Researcher: The target is the putative host cell surface-exposed lipoprotein Ltp-like HTH region domain-containing protein from Kocuria.

Target sequence: MVANGANSNHDSNSGGNSQSSSSDGSGKSDDTPADYKAALKKGQSYAQTMNMSKQGIYNQLTSSVEQFTPEAAQYAIDHIDANWNENALKKAKDYQSQQNMSPEAVRTQLTSEIEGFTPEEADYAIQHLNG

Starting minibinder: EEKILEKVIEYDIEFLENFEEEEDDDDDEDELIVDFFRFLIDQYKKVKNANPSKRRAILNRILIDLSKLFKLVRKRERRRRRR

Modeller: All structures and binding effects here are predicted rather than measured, so they may be mistaken.

Researcher: How does a candidate with the binder substitutions F36→Y, R61→Y and D65→I fare against the start?

Modeller: About equally in the predictions, so the start remains the working design. On helix 2, Y36 keeps target Y46, M50 and M52 and adds Q60. On helix 3, Y61 replaces a like-charge approach to target K91 with a hydrogen bond, but I65 gives up the salt bridge to that lysine. These effects may cancel.

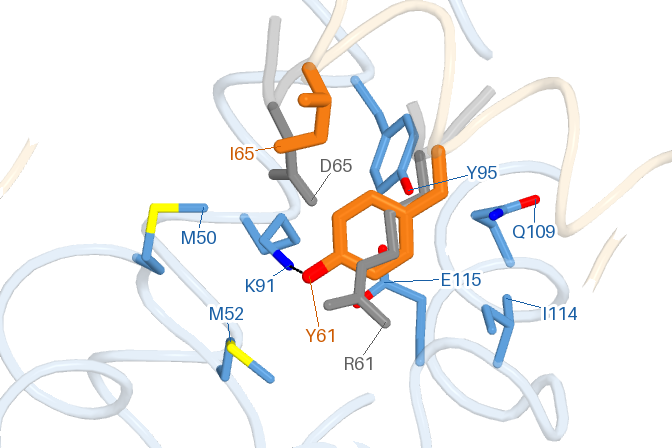
R61→Y and D65→I near target M50, K91 and I114, with old side chains gray, new ones orange and target residues blue. Dashes in these pictures mark polar contacts in a single prediction; only those that persist from model to model count as bonds in the text.

Researcher: Would I64→Y help or hurt?

Modeller: Neither, by prediction, and it is not kept. The helix 3 isoleucine lies against target D94, Y95, Q98 and Q99. Tyrosine leaves the glutamines, reaches K91 and hydrogen-bonds to N51 and D94. Contacts lost by binder L32 and D35 may offset those gains.

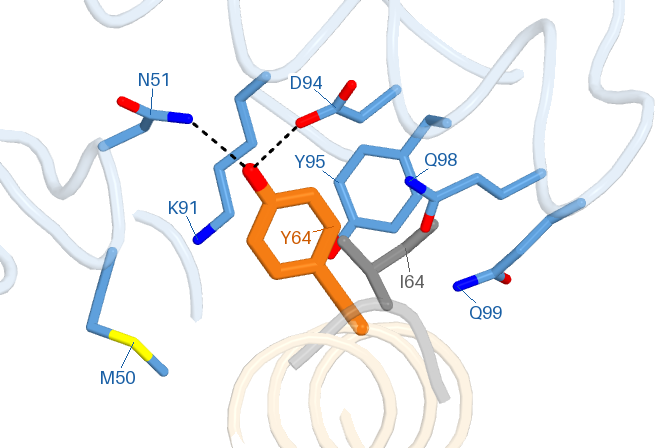
I64→Y beside target N51, K91, D94 and Y95.

Researcher: What happens to binding with D35→P and N60→R?

Modeller: It is expected to stay put, so neither carries forward. P35 loses the salt bridge to target K42, but also removes a negative charge beside target E66. R60 stays against target Q99 and M101 and touches Q109 without the former hydrogen bond.

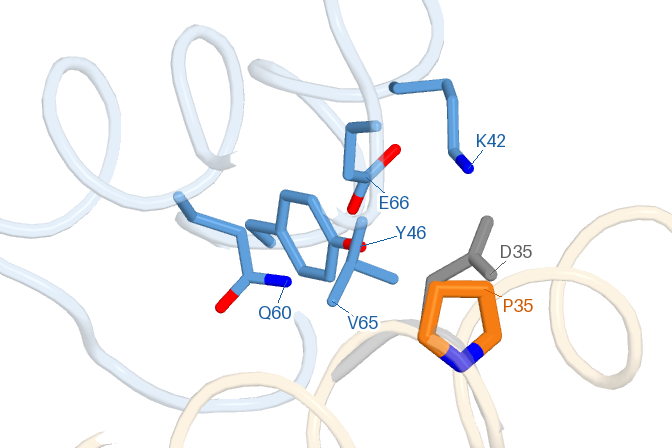
D35→P near target K42, Q60, V65 and E66.

Researcher: Should F39→Y with K54→D be avoided?

Modeller: Not necessarily; the pair is modelled as neutral, and the working design stands. Y39 retains the ring's contacts with target N59, Q60 and S63 and extends to I114. D54 cannot replace the lysine's salt bridge to target E113, which suggests that bridge is dispensable here.

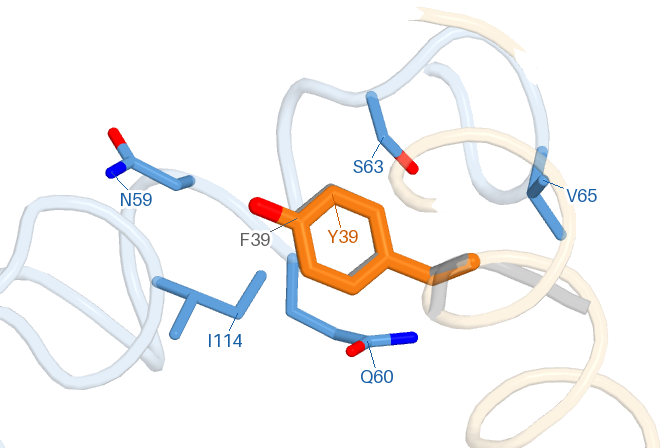
F39→Y beside target N59, Q60, S63 and I114.

Researcher: Is D35→Y likely to strengthen binding?

Modeller: No, it is predicted to be neutral and is set aside. The backbone hydrogen bond to target Q60 survives, as does contact with V65 and E66. Losing both the attraction to target K42 and the repulsion from E66 may be an even trade.

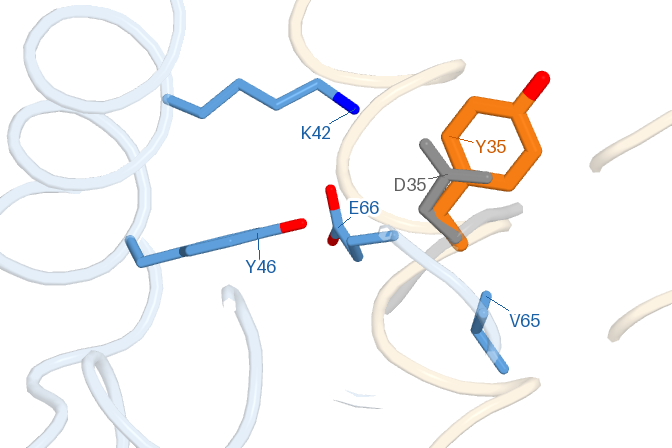
D35→Y near target K42, V65 and E66.

Researcher: How do F36→T, F39→S and I58→L compare with the working design?

Modeller: They come out about level in the modelling and are not adopted. T36 keeps target M50 but loses Y46 and M52, S39 exchanges ring packing for a hydrogen bond to target Q60, and L58 still meets target I114. Neither phenylalanine seems essential in this combination.

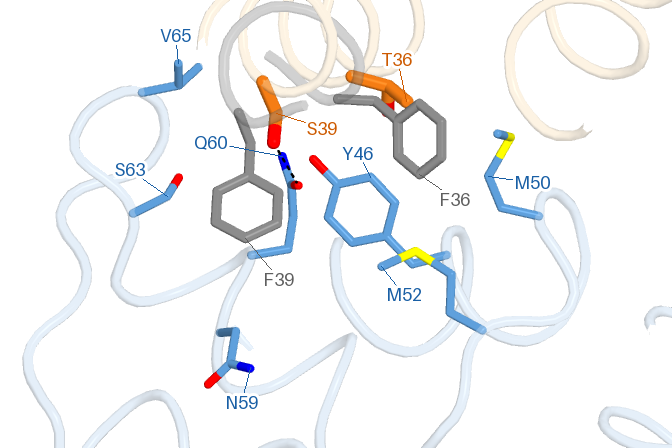
F39→S and F36→T among target Y46, M50, M52 and Q60.

Researcher: Would L32→S with K68→W help or hurt?

Modeller: Neither, as computed, so the start stays. L32 rests on target K42, S45 and Y46, while binder K68 meets target M50 and hydrogen-bonds to N51. Both replacements only graze the target. The contacts don't explain why this costs so little.

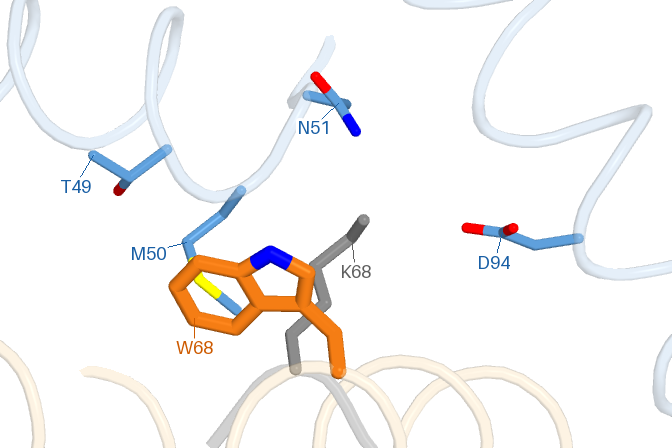
K68→W near target T49, M50 and N51.

Researcher: What does I64→N do to binding?

Modeller: Predicted binding goes up, and this becomes the working design. Asparagine stays against target D94 and Y95 but leaves Q98 and Q99, and binder K68 loses its hydrogen bond to target N51. No added contact explains the gain. A small amide may suit this largely polar patch better than a hydrophobic branch does.

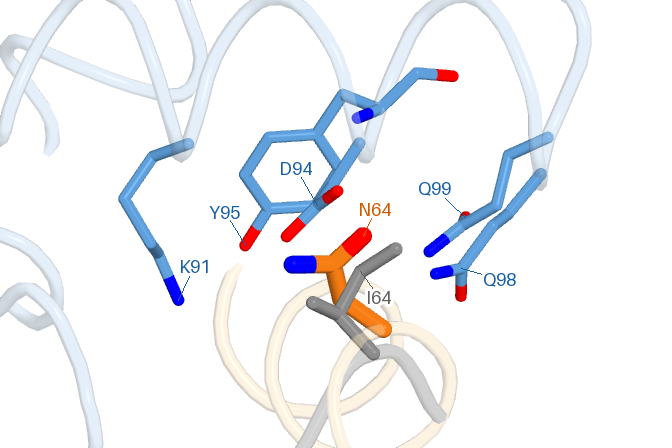
I64→N beside target D94, Y95, Q98 and Q99.

Researcher: Should D35→A with F36→H be avoided?

Modeller: Not necessarily; the expected effect is neutral, and neither is retained. A35 keeps just the hydrogen bond to target Q60, which involves the backbone. H36 holds target M50 and M52, while its polar ring trades Y46 for a hydrogen bond to Q60.

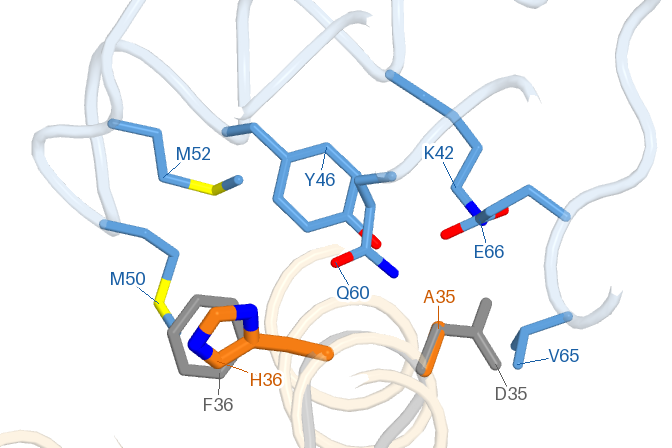
D35→A and F36→H near target K42, M50, M52 and Q60.

Researcher: Are D28→E, L63→H and N64→W likely to strengthen binding?

Modeller: No, they are predicted to weaken it and are dropped. E28 gains a salt bridge to target K41, H63 settles against target Q99, and W64 reaches target K91. Binder D65 loses its bridge to K91, and binder R61 swaps packing on target I114 for a bridge to E115. Tryptophan may disturb this area, but tyrosine is tolerated at 64, and no substitution is isolated here.

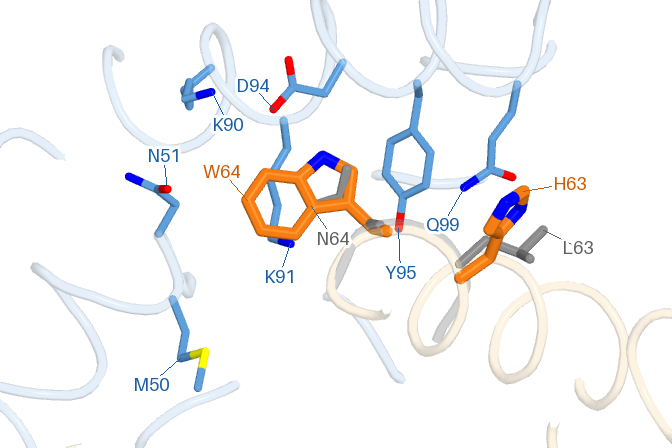
N64→W and L63→H near target K91, D94, Y95 and Q99, with the old binder overlaid on the new pose.

Researcher: How does a candidate with F36→G, L40→Y and N64→K fare?

Modeller: Far worse in the predictions, and it is discarded. The old residues meet target Y46, M50 and M52 from position 36, I114 from 40, and D94 and Y95 from 64. The new binder cannot be placed reliably, so its contacts are unknown. Glycine might destabilize helix 2, or lysine might repel target K91, but these are guesses.

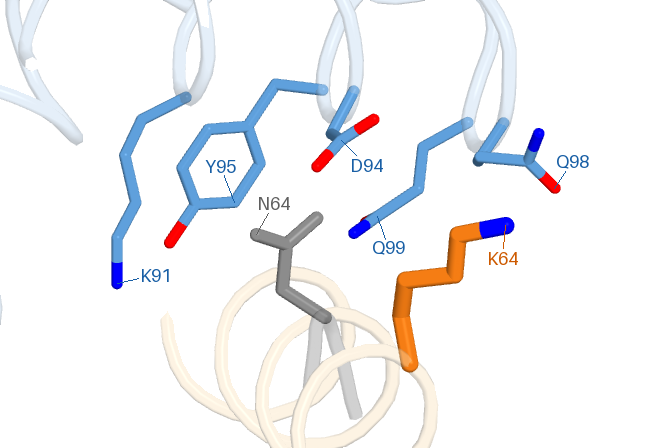
N64→K with target K91, D94 and Y95.

Researcher: Would F36→R, A57→L and R61→F help or hurt?

Modeller: They are predicted to help, and all join the working design. R36 keeps target Y46 and M52 and hydrogen-bonds to Q60, though it nears the positive K91. L57 preserves the backbone hydrogen bond to target Q109, and its larger side chain covers T108, Q109 and S112. F61 stays on target I114 and E115, shedding both a hydrogen bond to I114 and a like charge near K91. Better packing along this target loop may contribute, but the credit belongs to the set.

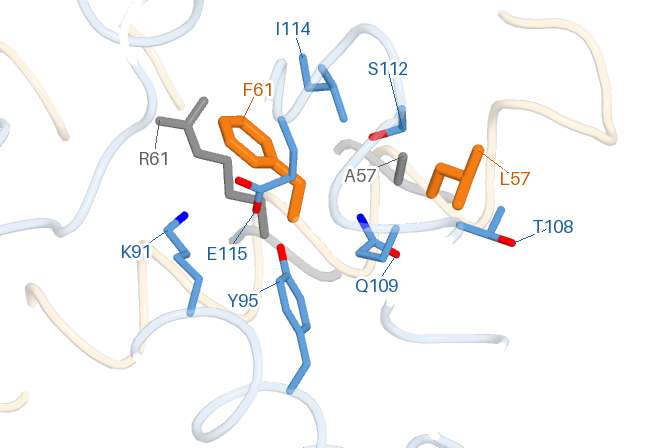
R61→F and A57→L beside target T108, Q109, S112, I114 and E115.

Researcher: What happens to binding with E20→A and N60→R?

Modeller: It is expected to rise, and both carry forward. Position 20, on helix 1, has no stable target contact either way. R60 leaves target Q109, keeps M101 and the backbone bond to Q99, and adds packing and further hydrogen bonding with Q99. That could explain the gain, but N60→R is neutral alongside D35→P, so the surrounding sequence or A20 may matter.

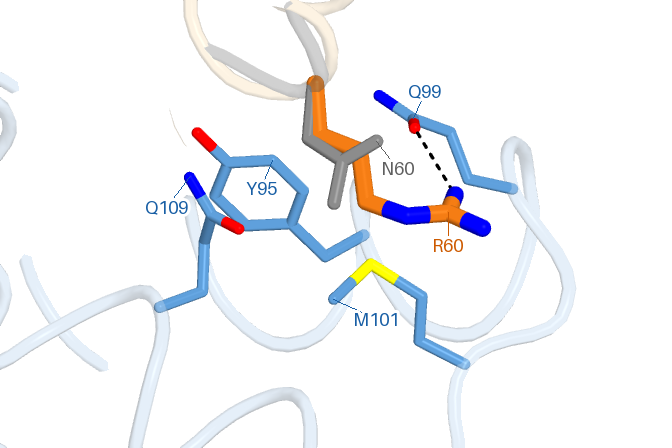
N60→R near target Q99, M101 and Q109.

Researcher: Should E6→I with S67→I be avoided?

Modeller: Not necessarily; computed binding is similar, and the working design is unchanged. Position 6 stays off the interface. I67 turns a glancing touch on target Q98 into fuller packing, without evident benefit.

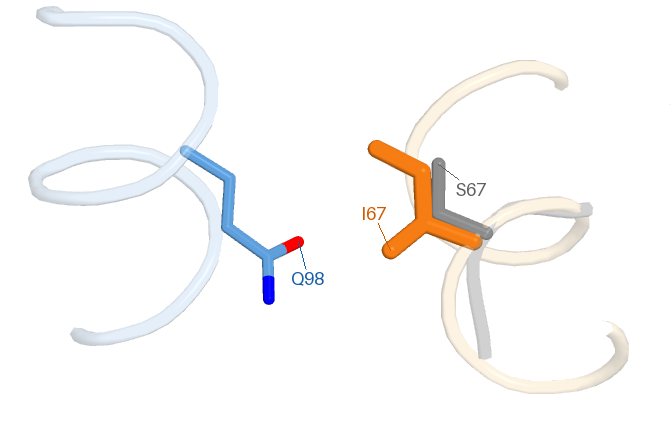
S67→I beside target Q98.

Researcher: Is K3→E likely to strengthen binding?

Modeller: No, the prediction is neutral, so K3 stays. Neither side chain engages the target steadily from helix 1, which probably explains why reversing the charge matters little.

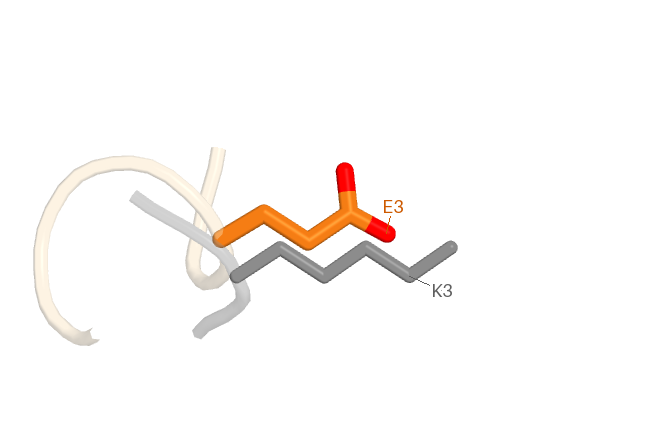
K3→E, with no target residue near enough to draw.

Researcher: How do R38→E and L57→V fare?

Modeller: About the same as the working design, by prediction, and neither is kept. Position 38 touches target V65 with either charge. The shorter V57 holds target Q109 but loses S112, while binder K68 gains a possibly compensating salt bridge to target D94.

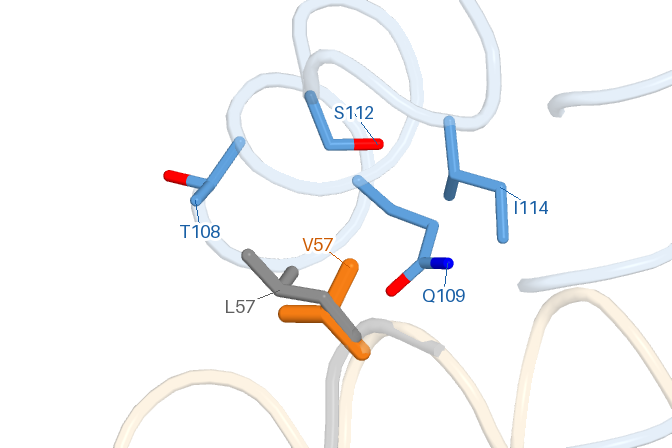
L57→V near target T108, Q109 and S112.

Researcher: Which design is best overall?

Modeller: The one carrying E20→A, F36→R, A57→L, N60→R, R61→F and I64→N. It is predicted to be far better than the start, with a confidently modelled interface.

Final sequence: EEKILEKVIEYDIEFLENFAEEEDDDDDEDELIVDRFRFLIDQYKKVKNANPSKRRLILRFILNDLSKLFKLVRKRERRRRRR

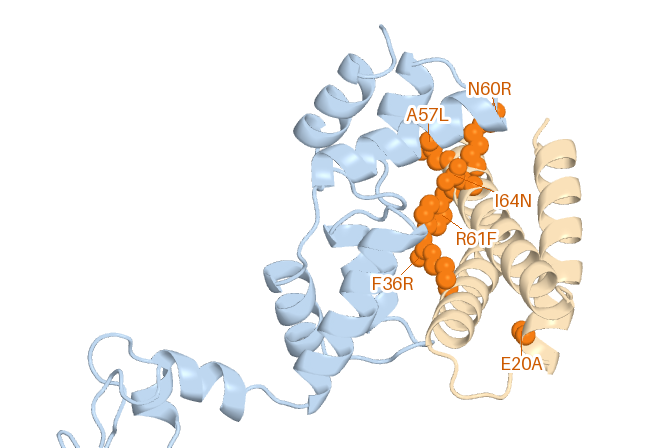
The whole final complex, with the target pale blue, the binder pale orange and side chains that differ from the start as orange spheres.

Researcher: What does this target want from a binder?

Modeller: The predictions favor an interface built on binder helices 2 and 3. The clearest preference is a small polar asparagine at 64, against target Y95. With support only from combined substitutions, they also favor an aliphatic side chain at 57 by target Q109, phenylalanine at 61 on target I114 and E115, and arginines that both pack and hydrogen-bond, at 36 by target Y46, M52 and Q60 and at 60 by target Q99 and M101.

Binder L32, F39 and I58 add packing, and binder D28, D35, K54 and D65 pair with target K41, K42, E113 and K91 respectively, though most of these positions tolerate replacement. Extra contacts alone do not ensure better predicted binding. The combinations to avoid are W64 with E28 and H63, and especially G36 with Y40 and K64.